# A Nanobody Interface on a Rhamnose-Binding Lectin

The target is L-rhamnose-binding lectin CSL2-like isoform X2 from Eupercaria, possibly one domain of it.

Target sequence: MLHFRLITTLFLTATCSLMTAVVSTERVVTCDNRFNIHRLSCDIGVISVQAALYGRADNVTCSEGRPAEQLQNTQCSQDGTKDILKERCDGKKMCELNMQLVRTSEPCFHTYKYLETNYTCFPAS

Starting nanobody, numbered sequentially along the chain: QVQLVESGGGLVQAGGSLRLSCAASGSTSRILISGWYRQAPGKQRELVAAISRDGEIEYADSVKGRFTLSRDNAKNTVYLQMNSLKPEDTAVYYCNVILDGLYWGQGTQVTVSS

Computed backbone of the complex, before any changes:
């Protein structure tokens, strides 16, 4: 009985320790203005970019004060945006990008765009 | 690579004026945007004023009509003239330039007393 309780306690402690190593997922959104800065940061660990969108995937993000015509195309995406974010930000503790550094093409005329990045902070080697 | 030298901060009474300067050196011909941001304790860093290479200027709403951004291209220097200062303008002011990435000055304290 005592050995069973010790084994159970040790197993639960080890399980909790492993669970505390689970990386967090972060999301940052920046509305398209040439002076806006897109900022990724990790308090613990380093940046690993998982997904990025320069365009529009819904009609509510960055919608304040915009005409409905600028919000209706929710199938707007620049090719290669994730690769740009990975090249500039992966492995860093903090990464700041201006919108002009991310734009490479015009994926959809007359659509008000935003930059959305999903990333994790995972332990540095 | 770009180096930034900030000057002009300090203590001033409300209603007073300060002029901040940021001189850039190094690879300055490729600068796309230059400007000023500020950060008060416990707040996020916010835009104050910025100018693009083509001369477009943006101001934060809270400073419009009181602050004036100007640029001297021969000296690679941007100036922030801050008039009618208020206690809520108290912050660390950071010079920023954007070229192949973002470059920041070390910051200069501006304190506006009542």
């Amino acid at each position: 009985m005592l050995h069973f309780r010790l084994i159970t306690t040790l197993f639960l402690t080890a399980t909790c320790s492993l669970m505390t190593a689970v990386v967090s997922t972060e999301r940052v959104v920046t509305c398209d203005n040439r002076f806006n800065i897109h900022r990724l940061s990790c308090d613990i660990g380093v940046i690993s970019v998982q997904a990025a969108l320069y365009g529009r995937a819904d009609n509510v993000t960055c919608s304040e004060g915009r005409p409905a015509e600028q919000l209706q195309n929710t199938q707007c995406s620049q090719d290669g945006t994730k690769d740009i974010l990975k090249e500039r930000c992966d492995g860093k503790k903090m990464c700041e990008l201006n919108m002009q550094l991310v734009r490479t093409s015009e994926p959809c005329f007359h659509t008000y765009k935003y930059l959305e990045t999903n990333y994790t902070c995972f332990p540095a080697s | 690579q770009v180096q930034l030298v900030e000057s002009g901060g300090g203590l001033v009474q409300a209603g007073g004026s300060l002029r901040l300067s940021c001189a850039a050196s190094g690879s300055t011909s490729r600068i796309l945007i230059s400007g000023w941001y500020r950060q008060a304790p416990g707040k996020q860093r916010e835009l104050v004023a910025a100018i693009s290479r083509d001369g477009e200027i943006e101001y934060a709403d809270s400073v419009k009509g009181r602050f004036t951004l100007s640029r001297d291209n021969a000296k690679n220097t941007v100036y922030l003239q801050m008039n009618s200062l208020k206690p809520e303008d108290t912050a660390v002011y950071y010079c920023n330039v954007i070229l192949d990435g973002l470059y920041w000055g070390q910051g200069t304290q501006v304190t506006v007393s009542s």

Every structure and every binding outcome below was computed, not measured, and any of them may be mistaken.

## CDR2 facing R34 and F35

The first design carried one edit, S to R at position 52 in CDR2. It was a poorer predicted binder than the incumbent, here the starting nanobody, which stayed in place. S52 had packed against target F35. The arginine could not be placed with confidence, so its contacts explain little. One plausible reason is charge: target R34 lies close by, and two positive side chains repel.

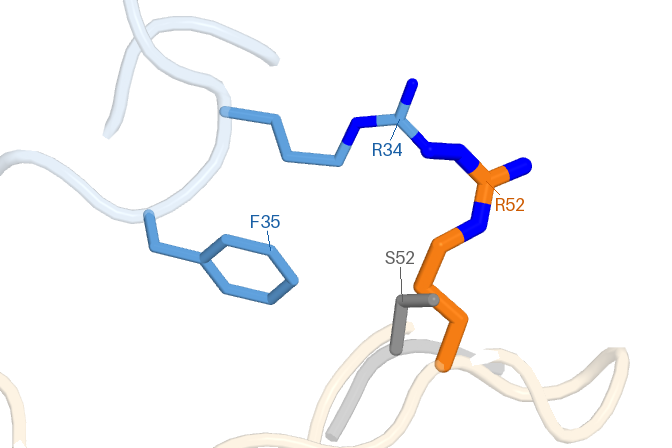
The edit S to R at position 52, with the old side chain in gray, the new one in orange and target residues R34 and F35 in blue. Dashes in these pictures mark polar contacts in a single prediction; the text goes by what most predictions agree on, which may be fewer bonds.

The second design paired E to Y at position 58 in CDR2 with L to F at position 102 in CDR3. The calculation disfavored it, and the incumbent was kept. E58 had hydrogen-bonded to target N33 and packed on F35, while L102 had packed on target I37, E96, L97 and N98. Neither new ring settled into a reliable position. Their bulk may have been hard to fit, but the pair cannot be separated.

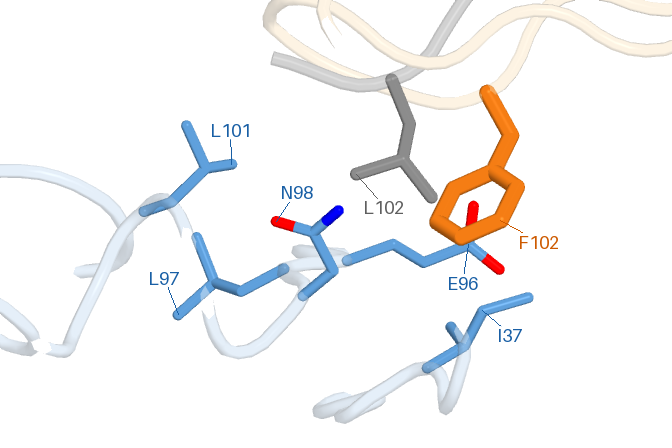
The edit L to F at position 102, near target residues I37, E96, L97, N98 and L101.

The third design returned to position 52 with S to D. The predicted effect was neutral, and the incumbent was not replaced. D52 gave up the packing on F35 for a salt bridge with target R34. Meanwhile, the binder's D54 lost its own salt bridge with R34, and W104 no longer packed on target E96. The new acid probably competed with D54 for the same positive partner, leaving little net gain.

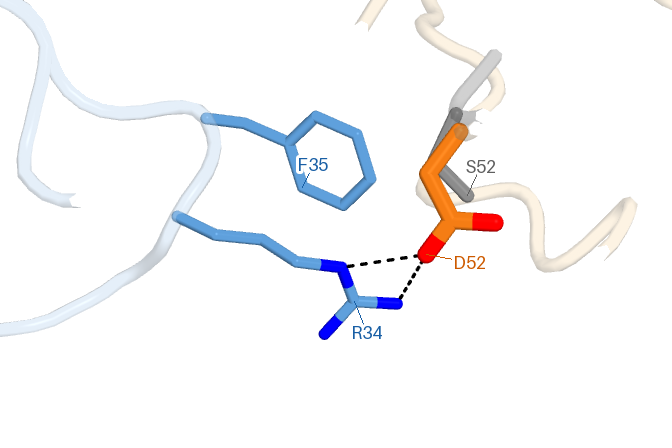
The edit S to D at position 52, beside target residues R34 and F35.

The fourth design placed two tyrosines in CDR2: S to Y at position 52 and D to Y at position 54. It was predicted to bind more weakly, so the incumbent remained. S52 had packed on F35, and D54 had formed a salt bridge with R34. The tyrosines had no dependable placement, but neither carries the negative charge that D54 had offered R34, which is a likely part of the loss.

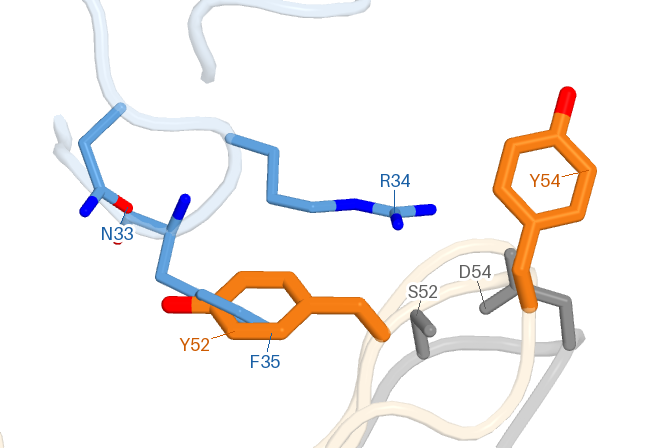
The edits S to Y at position 52 and D to Y at position 54, laid onto the earlier design's pose near target residues N33, R34 and F35.

The fifth design combined S to A at position 52 with G to E at position 101 in CDR3. It was predicted to be strongly beneficial and became the incumbent. A52 still packed on F35, and E101, like the glycine before it, made only slight contact with target L101. W104 lost its packing on E96. These contacts do not account for so large a gain, and the two edits cannot be credited separately.

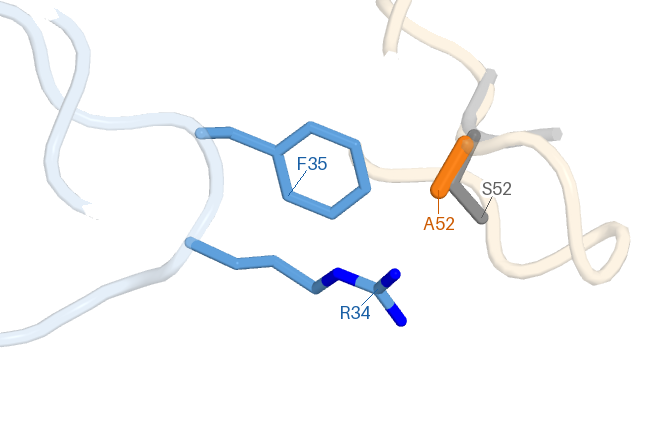
The edit S to A at position 52, beside target residues R34 and F35.

The sixth design changed E to T at position 56 and E to L at position 58. It was a poorer predicted binder, and the incumbent stood. Both new side chains still packed on F35, but T56 lost the salt bridge E56 had made with R34, and L58 lost the hydrogen bond to N33. Threonine has no charge to offer R34, which probably contributed, though the edits were tested only together.

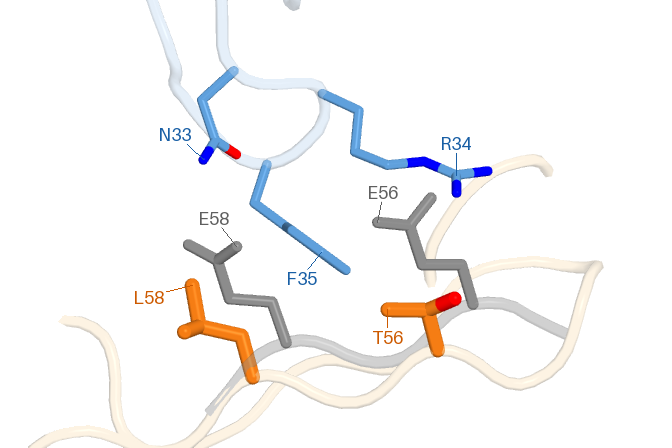
The edits E to T at position 56 and E to L at position 58, near target residues N33, R34 and F35.

The seventh design joined D to N at position 54 with L to W at position 99 in CDR3. Its predicted effect was strongly negative, and it was set aside. N54 only brushed R34, where D54 had held a salt bridge, and E56 stopped packing on F35. W99 touched L101 as lightly as L99 had. Asparagine is close to aspartate in size but uncharged, so the missing charge is a reasonable suspect. The tryptophan's share is unknown.

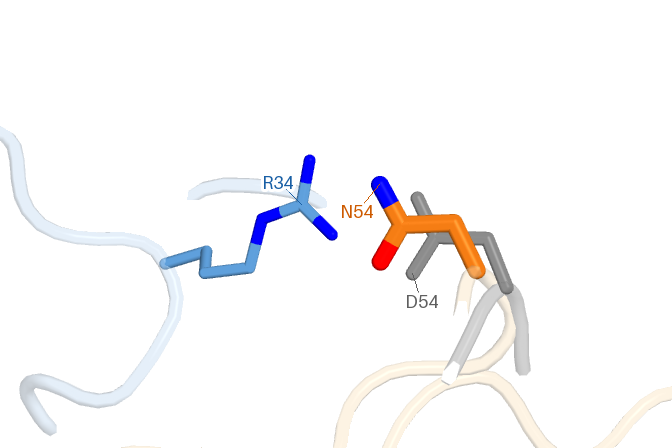
The edit D to N at position 54, beside target residue R34.

## CDR1, CDR2 and the flank of CDR3

The eighth design made a single edit, A to L at position 52. It was predicted to bind far more weakly, and A52 was retained. Leucine actually packed on more of the target, reaching R34 as well as F35, and L102 gained packing on N98. Yet D54 lost its salt bridge with R34, and E56 lost its packing on F35. The larger side chain may have crowded out its acidic neighbors.

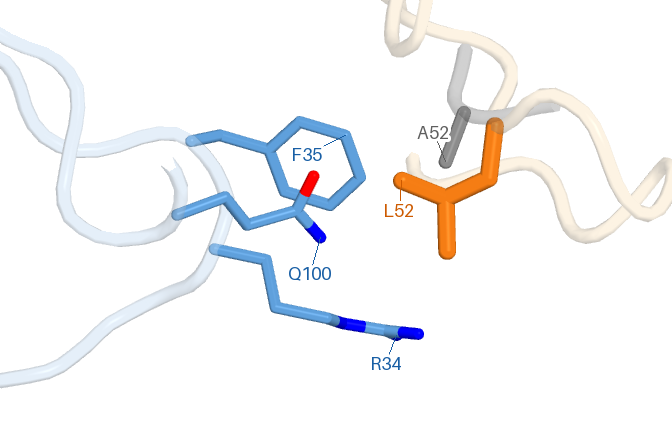
The edit A to L at position 52, near target residues R34, F35 and Q100.

The ninth design held three edits: I to V at position 33 in CDR1, D to G at position 54 and L to S at position 99. The calculation strongly disfavored it, and the incumbent carried on. V33 kept the packing on F35, and S99 stayed in slight contact with L101. G54, however, had no lasting contact with the target. New packing by L32 on target Q100 and by A52 on R34 did not rescue the design. Glycine cannot supply the charge that paired with R34, a likely but unisolated cause.

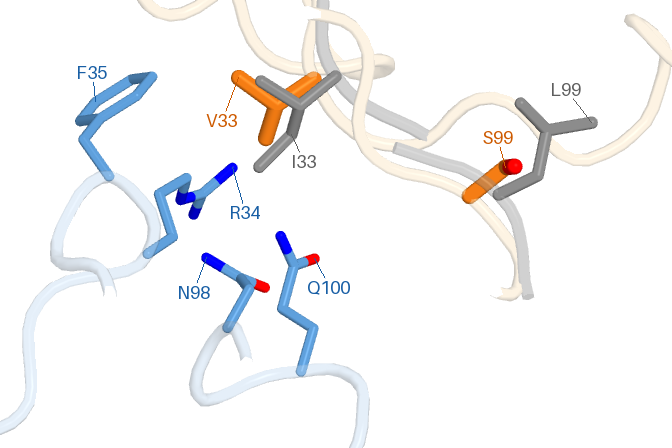
The edits I to V at position 33 and L to S at position 99, near target residues R34, F35, N98 and Q100.

The tenth design also had three edits: R to S at position 53, E to S at position 58 and L to A at position 99. It was a better predicted binder, and all three were carried forward. Position 53 had no stable target contact before or after. S58 kept the packing on F35 but lost the hydrogen bond to N33, and A99 still only grazed L101. The contacts do not explain the improvement, nor show which edit produced it.

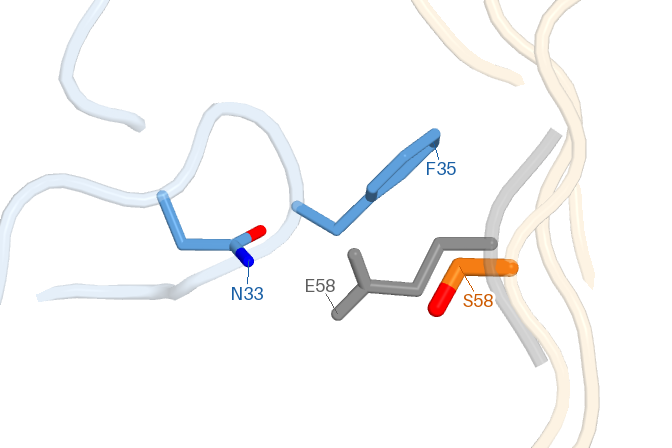
The edit E to S at position 58, beside target residues N33 and F35.

## CDR3 facing I37, E96 and L97

The eleventh design changed N to Y at position 96, at the start of CDR3. It was predicted to be deleterious and was not adopted. N96 had hardly met target I37, whereas Y96 packed on it. In exchange, L102 lost its packing on L97. The large ring may have disturbed its neighbors, so that the added contact brought no net benefit.

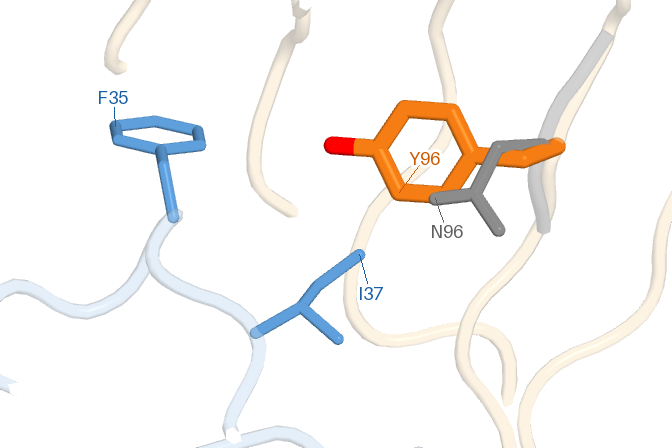
The edit N to Y at position 96, near target residues F35 and I37.

The twelfth design made one edit, L to V at position 102. It was favored by the calculation and became the new incumbent. L102 had packed on I37, E96 and L97. V102 kept the last two, while the binder's I98 took up packing on I37. A smaller hydrophobic side chain seems to suit this spot, and since the edit was made alone, the predicted gain belongs to it.

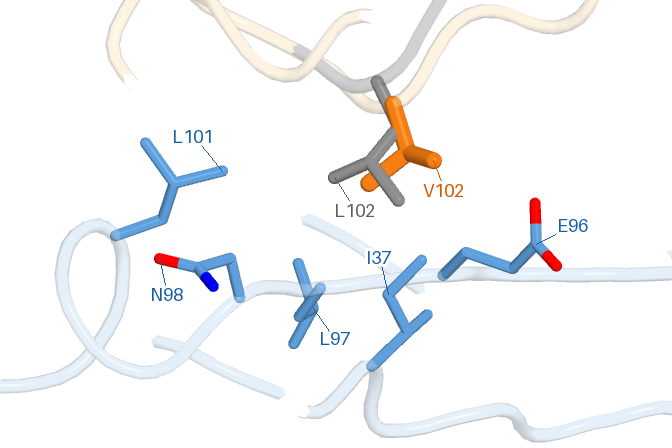
The edit L to V at position 102, near target residues I37, E96, L97, N98 and L101.

The thirteenth design combined E to Q at position 56 with I to L at position 98. It was predicted to bind more weakly, and neither edit was kept. Q56 still packed on F35 but met R34 through a hydrogen bond instead of a salt bridge. L98 held on to N98 and exchanged I37 for L101. The side chain of Y37 gained a hydrogen bond to the backbone of F35, while L32 lost Q100. Glutamine's lack of charge may have weakened the hold on R34, but the leucine could equally be responsible.

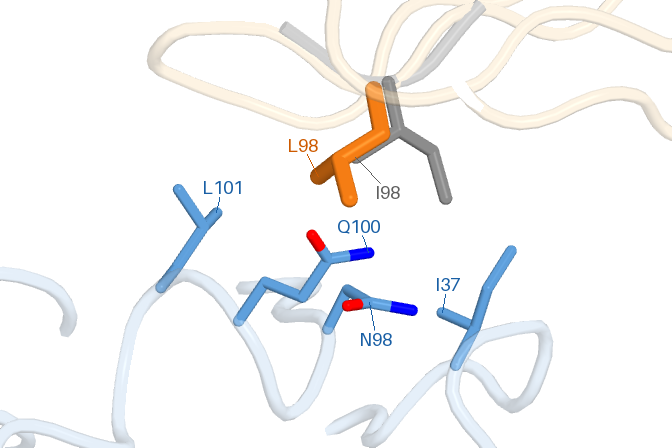
The edit I to L at position 98, near target residues I37, N98, Q100 and L101.

## CDR2 and CDR3 together

The fourteenth design paired A to D at position 52 with A to L at position 99. Its predicted effect was strongly negative, leaving the incumbent unchanged. D52 formed a salt bridge with R34 and still packed on F35, but D54 and E56 both lost their salt bridges with R34, and E56 also left F35. Three acids probably competed for one arginine. L99 added no more than a light touch on L101, and its own effect is unresolved.

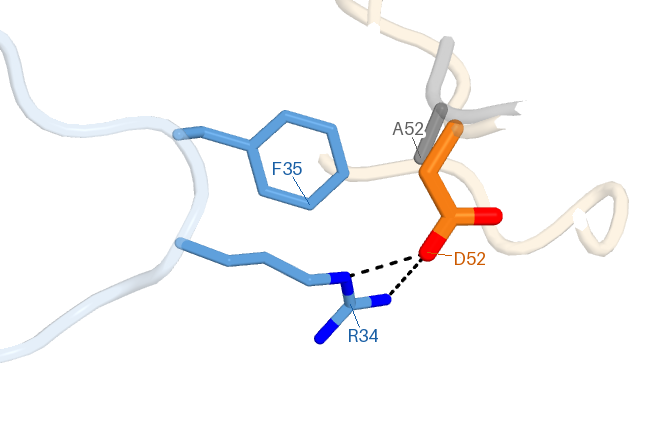
The edit A to D at position 52, beside target residues R34 and F35.

The fifteenth design tried V to I at position 102. It was a poorer predicted binder, and valine stayed. I102 packed on I37 as well as E96 and L97, and Y37 gained its hydrogen bond to the backbone of F35. The contact list therefore improved while the prediction worsened. The extra bulk may fit less well, although the contacts do not show why.

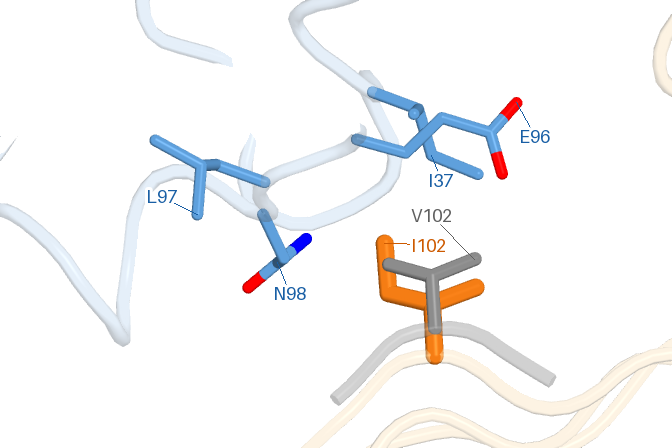
The edit V to I at position 102, near target residues I37, E96, L97 and N98.

The sixteenth design introduced two glycines, S to G at position 58 and E to G at position 101. It was disfavored by the calculation, and both original residues were retained. G58 barely reached F35, on which S58 had packed, as expected when a side chain is removed. Position 101 stayed in marginal contact with L101. Y37 again gained the hydrogen bond to the backbone of F35, without an overall benefit. The two edits' effects remain entangled.

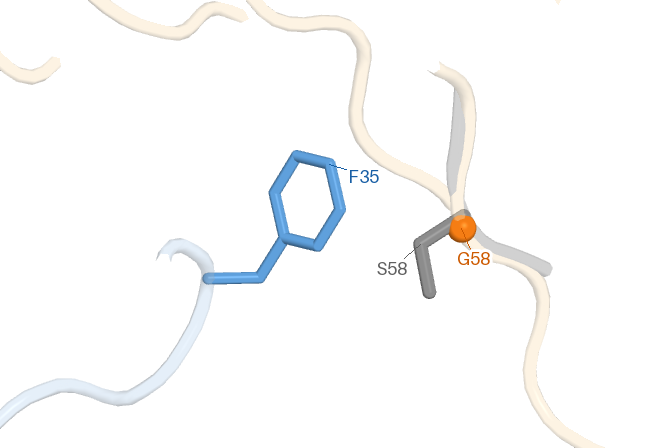
The edit S to G at position 58, beside target residue F35.

The seventeenth design changed A to P at position 99. It was predicted to be deleterious, so A99 was kept. P99 lost even the slight contact with L101. Elsewhere, E101 gained a salt bridge with target K92 and V102 gained I37, but V102 lost L97 and L32 lost Q100. This mixed exchange does not clearly explain the result.

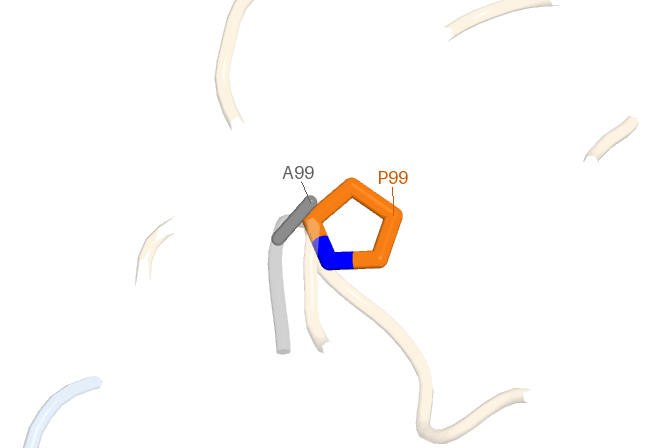
The edit A to P at position 99, where no target residue is close enough to be drawn.

The overall best was therefore the twelfth design, predicted to bind far more tightly than the starting nanobody. It differs by S52A, R53S, E58S, L99A, G101E and L102V.

Final sequence: QVQLVESGGGLVQAGGSLRLSCAASGSTSRILISGWYRQAPGKQRELVAAIASDGEISYADSVKGRFTLSRDNAKNTVYLQMNSLKPEDTAVYYCNVIADEVYWGQGTQVTVSS

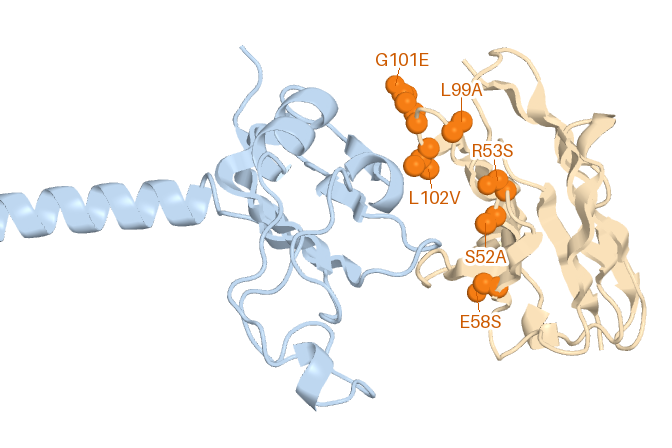
The whole final complex, with the target in pale blue, the binder in pale orange and the side chains that differ from the start as orange spheres.

## What this target wants from a binder

The predictions favor negative charge opposite target R34, supplied by D54 and E56. Every replacement tried at either position scored worse, though always alongside another edit. A further acid at position 52 did not help: it was neutral in place of serine and, combined with A99L, strongly unfavorable in place of alanine.

Against F35, the predictions favor a compact surface. I33, A50 and A52 pack there in the final model. Alanine at 52 arrived together with G101E, but the later switch to leucine, made alone, was strongly disfavored. Serine at 58 belonged to a favorable trio, while tyrosine, leucine and glycine there all appeared in weaker pairs.

In CDR3, position 102 calls for a modest hydrophobic side chain facing E96 and L97. Valine was preferred to both leucine and isoleucine in single edits. I98 covers I37 and N98, W104 packs on I37 and hydrogen-bonds to E96, and the backbone of D100 hydrogen-bonds to target R88. At the edges, the predictions favor keeping N96 over tyrosine and A99 over proline. Glutamate at 101 was favored in both pairs that tested it, but never alone.

What to avoid, on these predictions, is bulk at 52 or 102 and the loss of acidic partners for R34. More contacts did not reliably mean a better prediction: A52L, N96Y and V102I each gained packing and still fell behind.